Designing a nanobody against a CopG family ribbon-helix-helix protein

The target, a ribbon-helix-helix CopG family protein from the Rhizobium/Agrobacterium group: MTIELDITPDLAARIDALAARAGVSRSRIIQDALEQGHSIAWQEHFIGKVKAAIEAADRGDFASEAEIDRVLNKYRPG

The starting nanobody, numbered sequentially along its chain: QVQLVESGGGLVQVGGSLRLSCVVSGSSAFALHVGWYRQAPGKRREMVADILFTGSTNYAGSVKGRFTISRDNAKKTSYLQMNNVKPEDTGVYYCRLVRRGDYWGQGTQVTVSS

Folding the sequences together gives this model.
Amino acid sequence: MTIELDITPDLAARIDALAARAGVSRSRIIQDALEQGHSIAWQEHFIGKVKAAIEAADRGDFASEAEIDRVLNKYRPG
Amino acid sequence: QVQLVESGGGLVQVGGSLRLSCVVSGSSAFALHVGWYRQAPGKRREMVADILFTGSTNYAGSVKGRFTISRDNAKKTSYLQMNNVKPEDTGVYYCRLVRRGDYWGQGTQVTVSS
């Protein structure tokens, strides 16, 4: 089922950017926001922390892998 | 450098359970998103489940309530718990990682027998 949303170009661009960063569809980002209450602003902040930790871990920093786990657990709703 | 290795596939009886694993090496990018897909003979590869960087999960309608995706960041491993399996669950199961390109594992065969 498809629904149509009238949103600002700025918000649409932010959703597109999140989708690209996470490697998922715009619908997956919107679904998470609506079903889980993760606002677009919250997702933008959280994904930034996750990506920074990933980049540090990819350089071989073990503390950064623990940081990724800590970040995901700290902000996970529920 | 990034590798995904699926395991845990095999023969399982209708109504049974099986747990698949996907171990990611060479990158921690699996924390952004990891997905499980499957391909039955003669059919297109279809999404089964995914887990987003927020911890949110999503499932294909055909497996909802029977399958559970999870992730262990410390072990860099995603799991797909398959319960109450049906003949239509037979296929090759793949994990997928979207970081610096589109990475797939080589797959693990699941065969549901009656």

All structures and effects here come from comparing computed models, and none is measured.

1. What happens in CDR2 with leucine in place of Thr54 and arginine in place of Ser56? Both original residues hydrogen-bond to the target's Asp32, and Ser56 also to its Arg28. Predicted affinity decreases sharply, and no reliable complex emerges. Leucine lacks a hydroxyl and arginine brings positive charge near Arg28, so either could be responsible. The starting design remains the template for further substitutions.

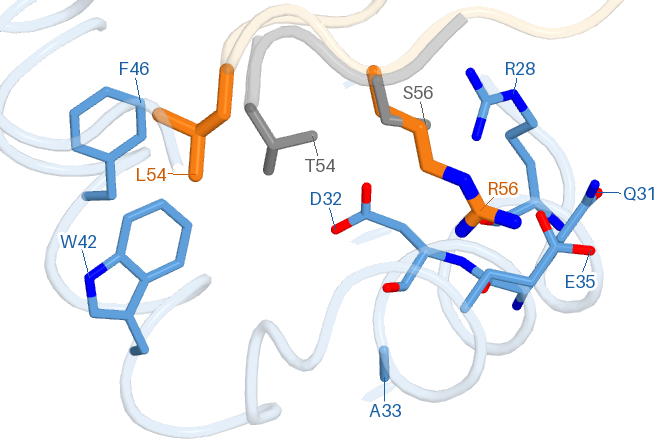
Leu54 and Arg56 overlaid on the earlier pose near target Arg28, Asp32 and Trp42, with old side chains gray, new ones orange and target residues blue. Throughout, dashed lines are the polar contacts of just the one model drawn; the text goes by what most predictions agree on, which may be fewer bonds.

2. How about aspartate in place of Phe53 and asparagine in place of Val98? The CDR2 phenylalanine rests against the target's Ala22, Gln43, Phe46 and Ile47, and the CDR3 valine against its Gly23. The calculation strongly disfavors the pair and cannot place the binder with confidence. Burying a charge in a largely hydrophobic patch is probably costly, though Asn98 may contribute.

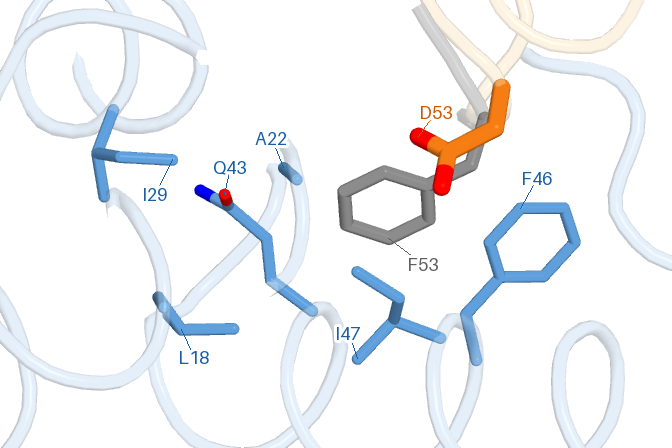
Aspartate in place of Phe53, beside target Ala22, Phe46 and Ile47.

3. What follows from glycine in place of Ser56 and tyrosine in place of Asn58? In CDR2, Ser56 hydrogen-bonds to the target's Arg28 and Asp32, while Asn58 lies against Arg28 and bonds to Gln31. Predicted binding is improved, and this becomes the template. Gly56 only grazes the target, but Tyr58 covers Arg28, Gln31 and Asp32, hydrogen-bonding to both the side chain and backbone of Asp32. The ring may more than replace the serine's contribution, although neither substitution is tested alone.

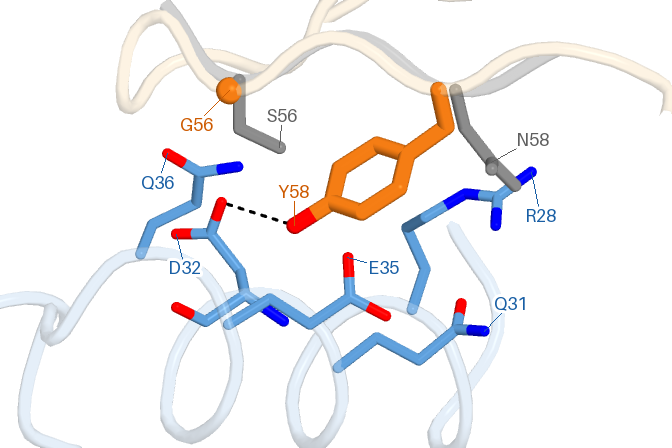
Gly56 and Tyr58 beside target Arg28, Gln31 and Asp32.

4. Can the binder take threonine in place of Ser28, glutamine in place of Phe30 and asparagine in place of Tyr58? In CDR1, Ser28 touches the target's Ile54 and bonds through its backbone to the target's Asp58, while Phe30 has no steady partner. Tyr58 holds the target's Asp32. Predicted binding is greatly reduced, with no dependable pose. Losing the tyrosine's bonds with Ser56 already gone may leave Asp32 poorly held, but the CDR1 substitutions could also matter.

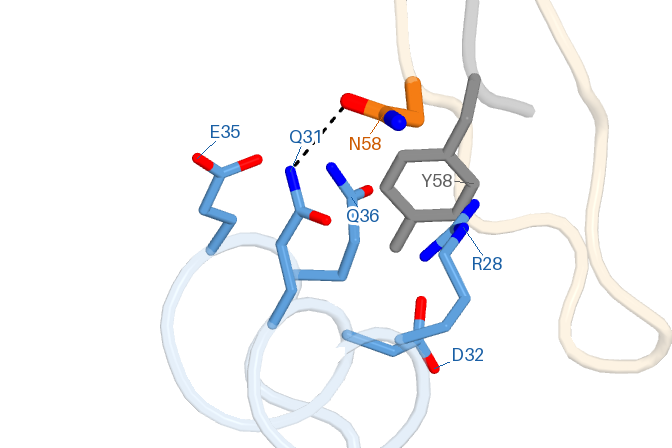
Asparagine in place of Tyr58, near target Arg28, Gln31 and Asp32.

5. What of glutamine in place of Ser28, methionine in place of Thr57 and proline in place of Tyr58? Ser28 meets the target's Ile54 and Asp58, Thr57 brushes its Gln36, and Tyr58 bonds to its Asp32. Predicted affinity decreases steeply, and the binder's position becomes uncertain. Proline removes the tyrosine's bonds and may distort the strand leaving CDR2, though the three effects cannot be separated.

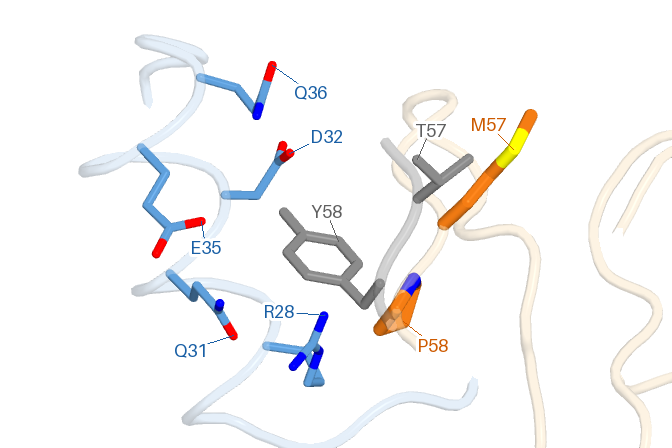
Met57 and Pro58 near target Gln31, Asp32 and Gln36.

6. Is anything gained with arginine in place of Ser28 and asparagine in place of Leu52? The serine contacts the target's Ile54 and Asp58, and the CDR2 leucine lies across its Arg28 and Asp32. This variant is heavily disfavored by the calculation. The new arginine lies against target Ile68, Asn52 scarcely reaches target Arg28, and the binder's Ala31 and Leu32 leave Ile54. Lost leucine packing and a shifted CDR1 are both plausible causes.

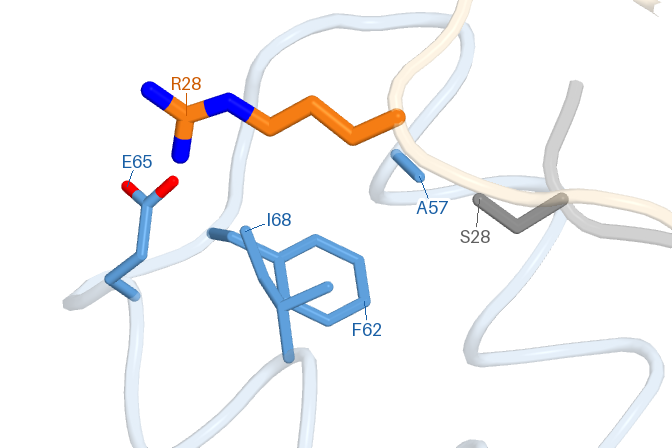
Arginine in place of Ser28, near target Phe62, Glu65 and Ile68, with the old binder overlaid on the new pose.

7. What if arginine in place of Ser28 comes with proline in place of Leu52 and glutamine in place of Arg99? Ser28 and Leu52 have the contacts just described, and Arg99 in CDR3 now forms a salt bridge with the target's Asp58. Predicted binding is much reduced, and the model finds no convincing arrangement. Disturbing all three loops at once may remove too much support.

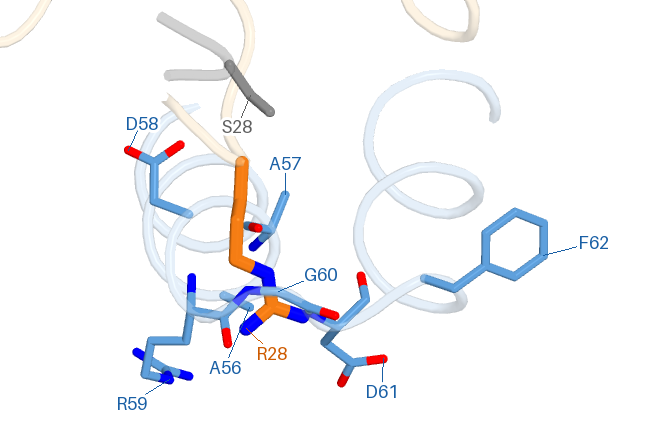
Arginine in place of Ser28, overlaid on the earlier pose near target Ala57, Asp58 and Arg59.

8. How does the binder fare with serine in place of Gly56, aspartate in place of Tyr58 and serine in place of Gly101? Gly56 skims the target's Asp32 and Gln36, Tyr58 bonds to Asp32, and Gly101 in CDR3 has no lasting contact. A large decrease in predicted affinity follows, without a trustworthy pose. The starting design accommodates Ser56, so suspicion falls more on a carboxylate near target Asp32, or on lost flexibility at position 101.

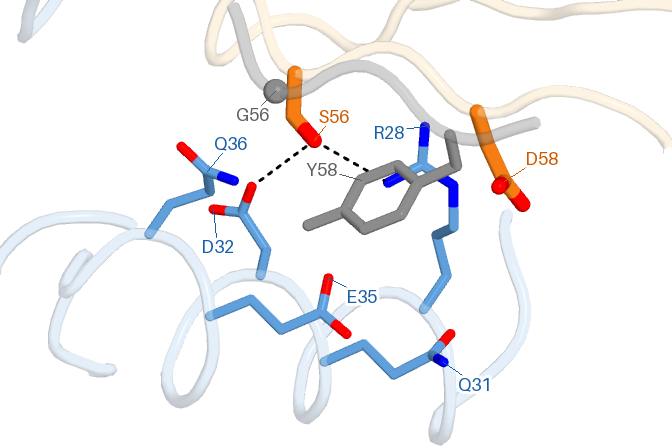
Ser56 and Asp58 of the binder near target Arg28, Gln31 and Asp32.

9. What do alanine in place of Ser28 and proline in place of Leu32 do to CDR1? Ser28 meets the target's Ile54 and Asp58, and Leu32 lies along its Ile47, Lys51 and Ile54. Predicted binding is essentially unchanged, so the template stays. Ala28 touches target Asp58, Pro32 settles on Val50 and Ile54, and the binder's Phe30 reaches Ile68. The loop seems able to trade one set of nonpolar contacts for another.

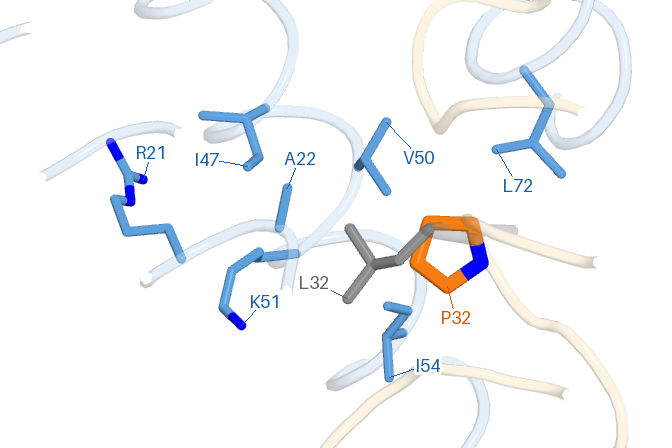
Proline in place of Leu32, beside target Ile47, Val50, Lys51 and Ile54.

10. What comes of phenylalanine in place of Asp50 and threonine in place of Tyr58? Asp50 in CDR2 forms a salt bridge with the target's Arg28, which Tyr58 also contacts. The calculation disfavors this by a wide margin and leaves the pose unresolved. Arg28 loses both its countercharge and a neighboring ring, a likely explanation.

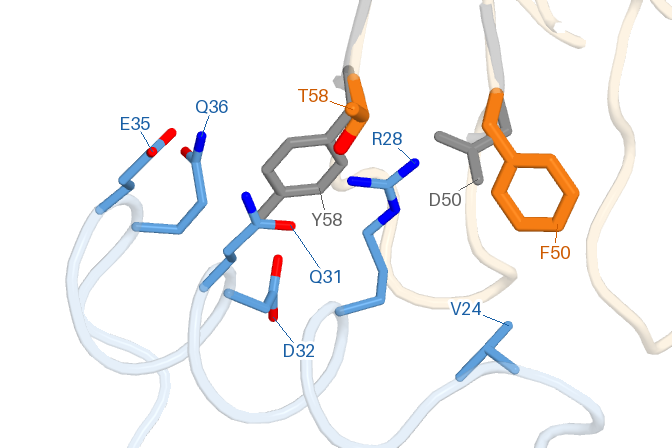
Phe50 and Thr58 overlaid on the earlier pose near target Val24, Arg28 and Asp32.

11. What about tyrosine in place of His33 and methionine in place of Arg99? His33 in CDR1 rests on the target's Val24, and Arg99 pairs with the target's Asp58. Predicted affinity increases, and both substitutions enter the template. Tyr33 keeps the Val24 contact and Met99 lies on target Ile54. The binder's Ser28 and Ala31 lose their packing on Ile54, while Phe30 gains target Ala57, Glu65 and Asp69. The larger ring or the rearranged CDR1 may account for the gain.

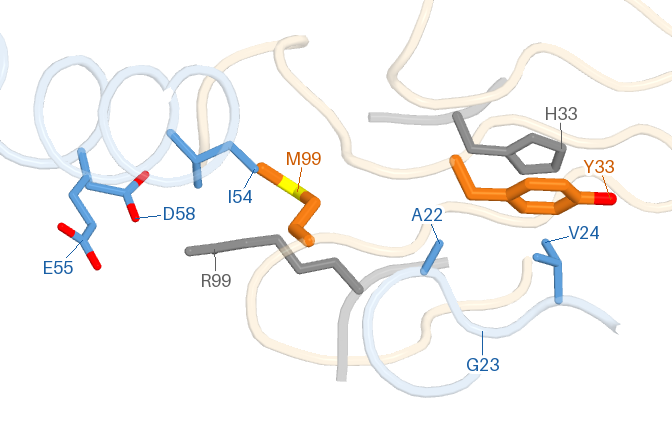
Tyr33 and Met99 with target Val24, Ile54 and Asp58.

12. Where do arginine in place of Ala31 and aspartate in place of Tyr58 lead? Ala31 in CDR1 lightly touches the target's Val50 and Ile54, and Tyr58 now rests on its Arg28 and Gln31, without bonding to Asp32. Predicted binding is reduced. Arg31 merely brushes Val50, and the new aspartate keeps only the Arg28 contact. Neither charge finds a salt bridge, which may explain the loss.

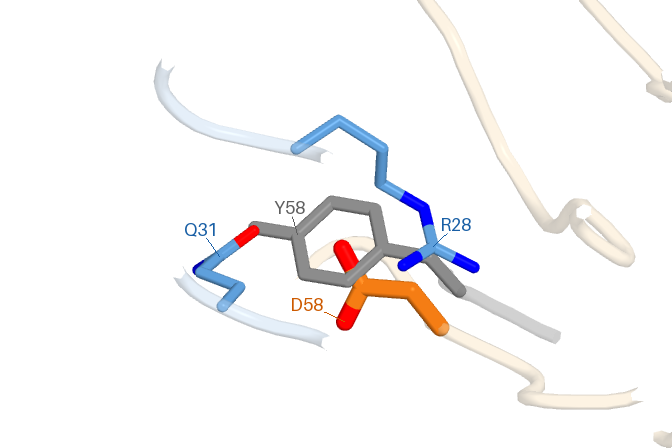
Aspartate in place of Tyr58, beside target Arg28 and Gln31.

13. And if aspartate in place of Tyr58 is paired with serine in place of Arg100? Tyr58 touches the target's Arg28 and Gln31, while Arg100 in CDR3 now supplies the salt bridge to the target's Asp58. Predicted affinity decreases markedly. The new aspartate again touches only Arg28, Ser100 has no stable partner, and the binder's Phe30 slips off Ala57 and Glu65. The steeper fall than in trial 12 suggests that the salt bridge matters.

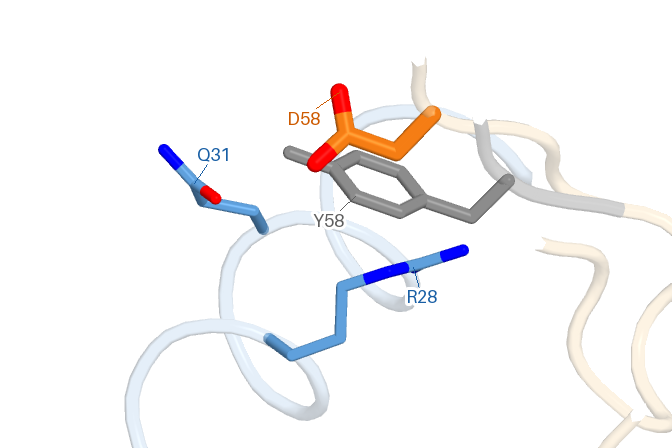
The binder's Asp58 next to target Arg28 and Gln31.

14. What results from glutamine in place of Phe30, asparagine in place of Tyr58 and arginine in place of Met99? Phe30 lies against the target's Ala53, Ala57, Glu65 and Asp69, Tyr58 against its Arg28 and Gln31, and Met99 against its Ile54. The calculation favors the combination, which becomes the template. Gln30 hydrogen-bonds to Glu65 and Asp69, Asn58 bonds to Gln31, and Arg99 keeps Ile54 while pairing with target Asp58. The binder's Ser28 and Ala29 also bond to Glu65. Polar partners probably suit this acidic surface. Gln30 and Asn58 also appear in trial 4, so their value seems to depend on the surrounding sequence.

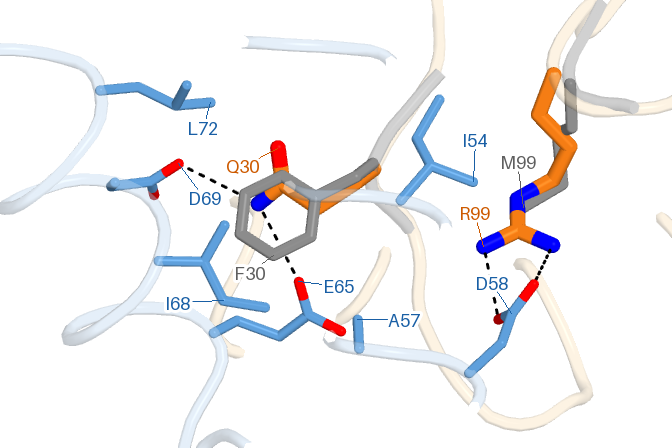
Gln30 and Arg99 with target Ile54, Asp58, Glu65 and Asp69.

15. Do threonine in place of Ser28 and leucine in place of Val34 make a difference? In CDR1, Ser28 hydrogen-bonds to the target's Glu65, and Val34 has no regular target contact. Predicted binding stays about level, and neither is kept. Thr28 retains the bond and adds target Phe62, while Leu34 remains out of contact. Lost hydrogen bonds from the binder's Ser27 to target Asp58 and from Gln30 to Glu65 may offset the added packing.

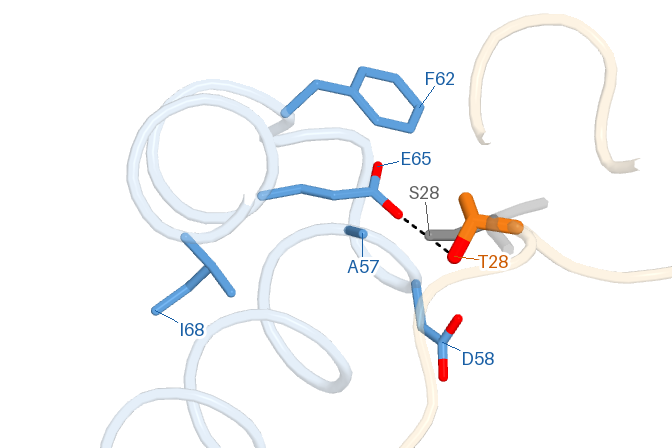
Threonine in place of Ser28, beside target Phe62 and Glu65.

16. What does leucine in place of Val34 do alongside threonine in place of Val98? Val34 sits clear of the target, and Val98 now touches the target's Ala22. Predicted binding is effectively unchanged, and the template stands. Leu34 again finds no partner, Thr98 hydrogen-bonds to the Ala22 backbone, and the binder's Arg100 loses target Glu55. Similar in shape to valine, threonine apparently offers an even exchange.

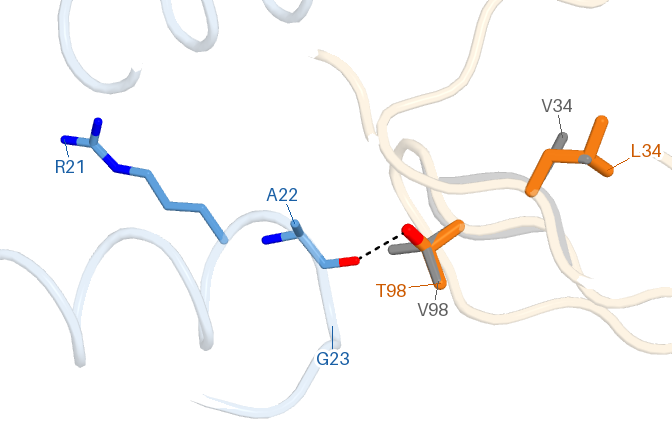
Thr98 and Leu34, with target Arg21, Ala22 and Gly23.

The best design is that of trial 14, with a confidently modelled interface and far better predicted binding than the start: QVQLVESGGGLVQVGGSLRLSCVVSGSSAQALYVGWYRQAPGKRREMVADILFTGGTNYAGSVKGRFTISRDNAKKTSYLQMNNVKPEDTGVYYCRLVRRGDYWGQGTQVTVSS

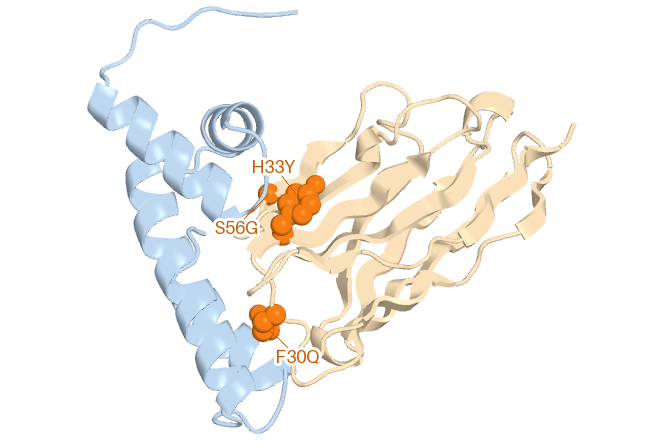
The final complex, with the target pale blue, the binder pale orange and the changed side chains (Gln30, Tyr33 and Gly56) as orange spheres.

The predictions favor a CDR2 that combines packing with polar bonds: Asp50 paired with the target's Arg28, Leu52 across its Val24, Arg28, Ile29 and Asp32, and the Phe53 ring against its Ala22, Gln43 and Ile47. Thr54 supplies a hydroxyl for the target's Asp32 and His38, and position 58 takes asparagine or tyrosine beside Gln31, according to context. In CDR1, nonpolar Leu32 suits the target's Val50 and Ile54, and Tyr33 suits its Val24.

On the target's acidic surface, the models favor hydrogen-bond donors at binder positions 28 and 30 for Glu65 and Asp69, and arginines at 99 and 100 for its Asp58. They disfavor variants that replace Asp50, Leu52, Phe53, Thr54 or Arg100, or that put arginine at 28 or aspartate at 58. Because every trial combines substitutions, these preferences remain inferences.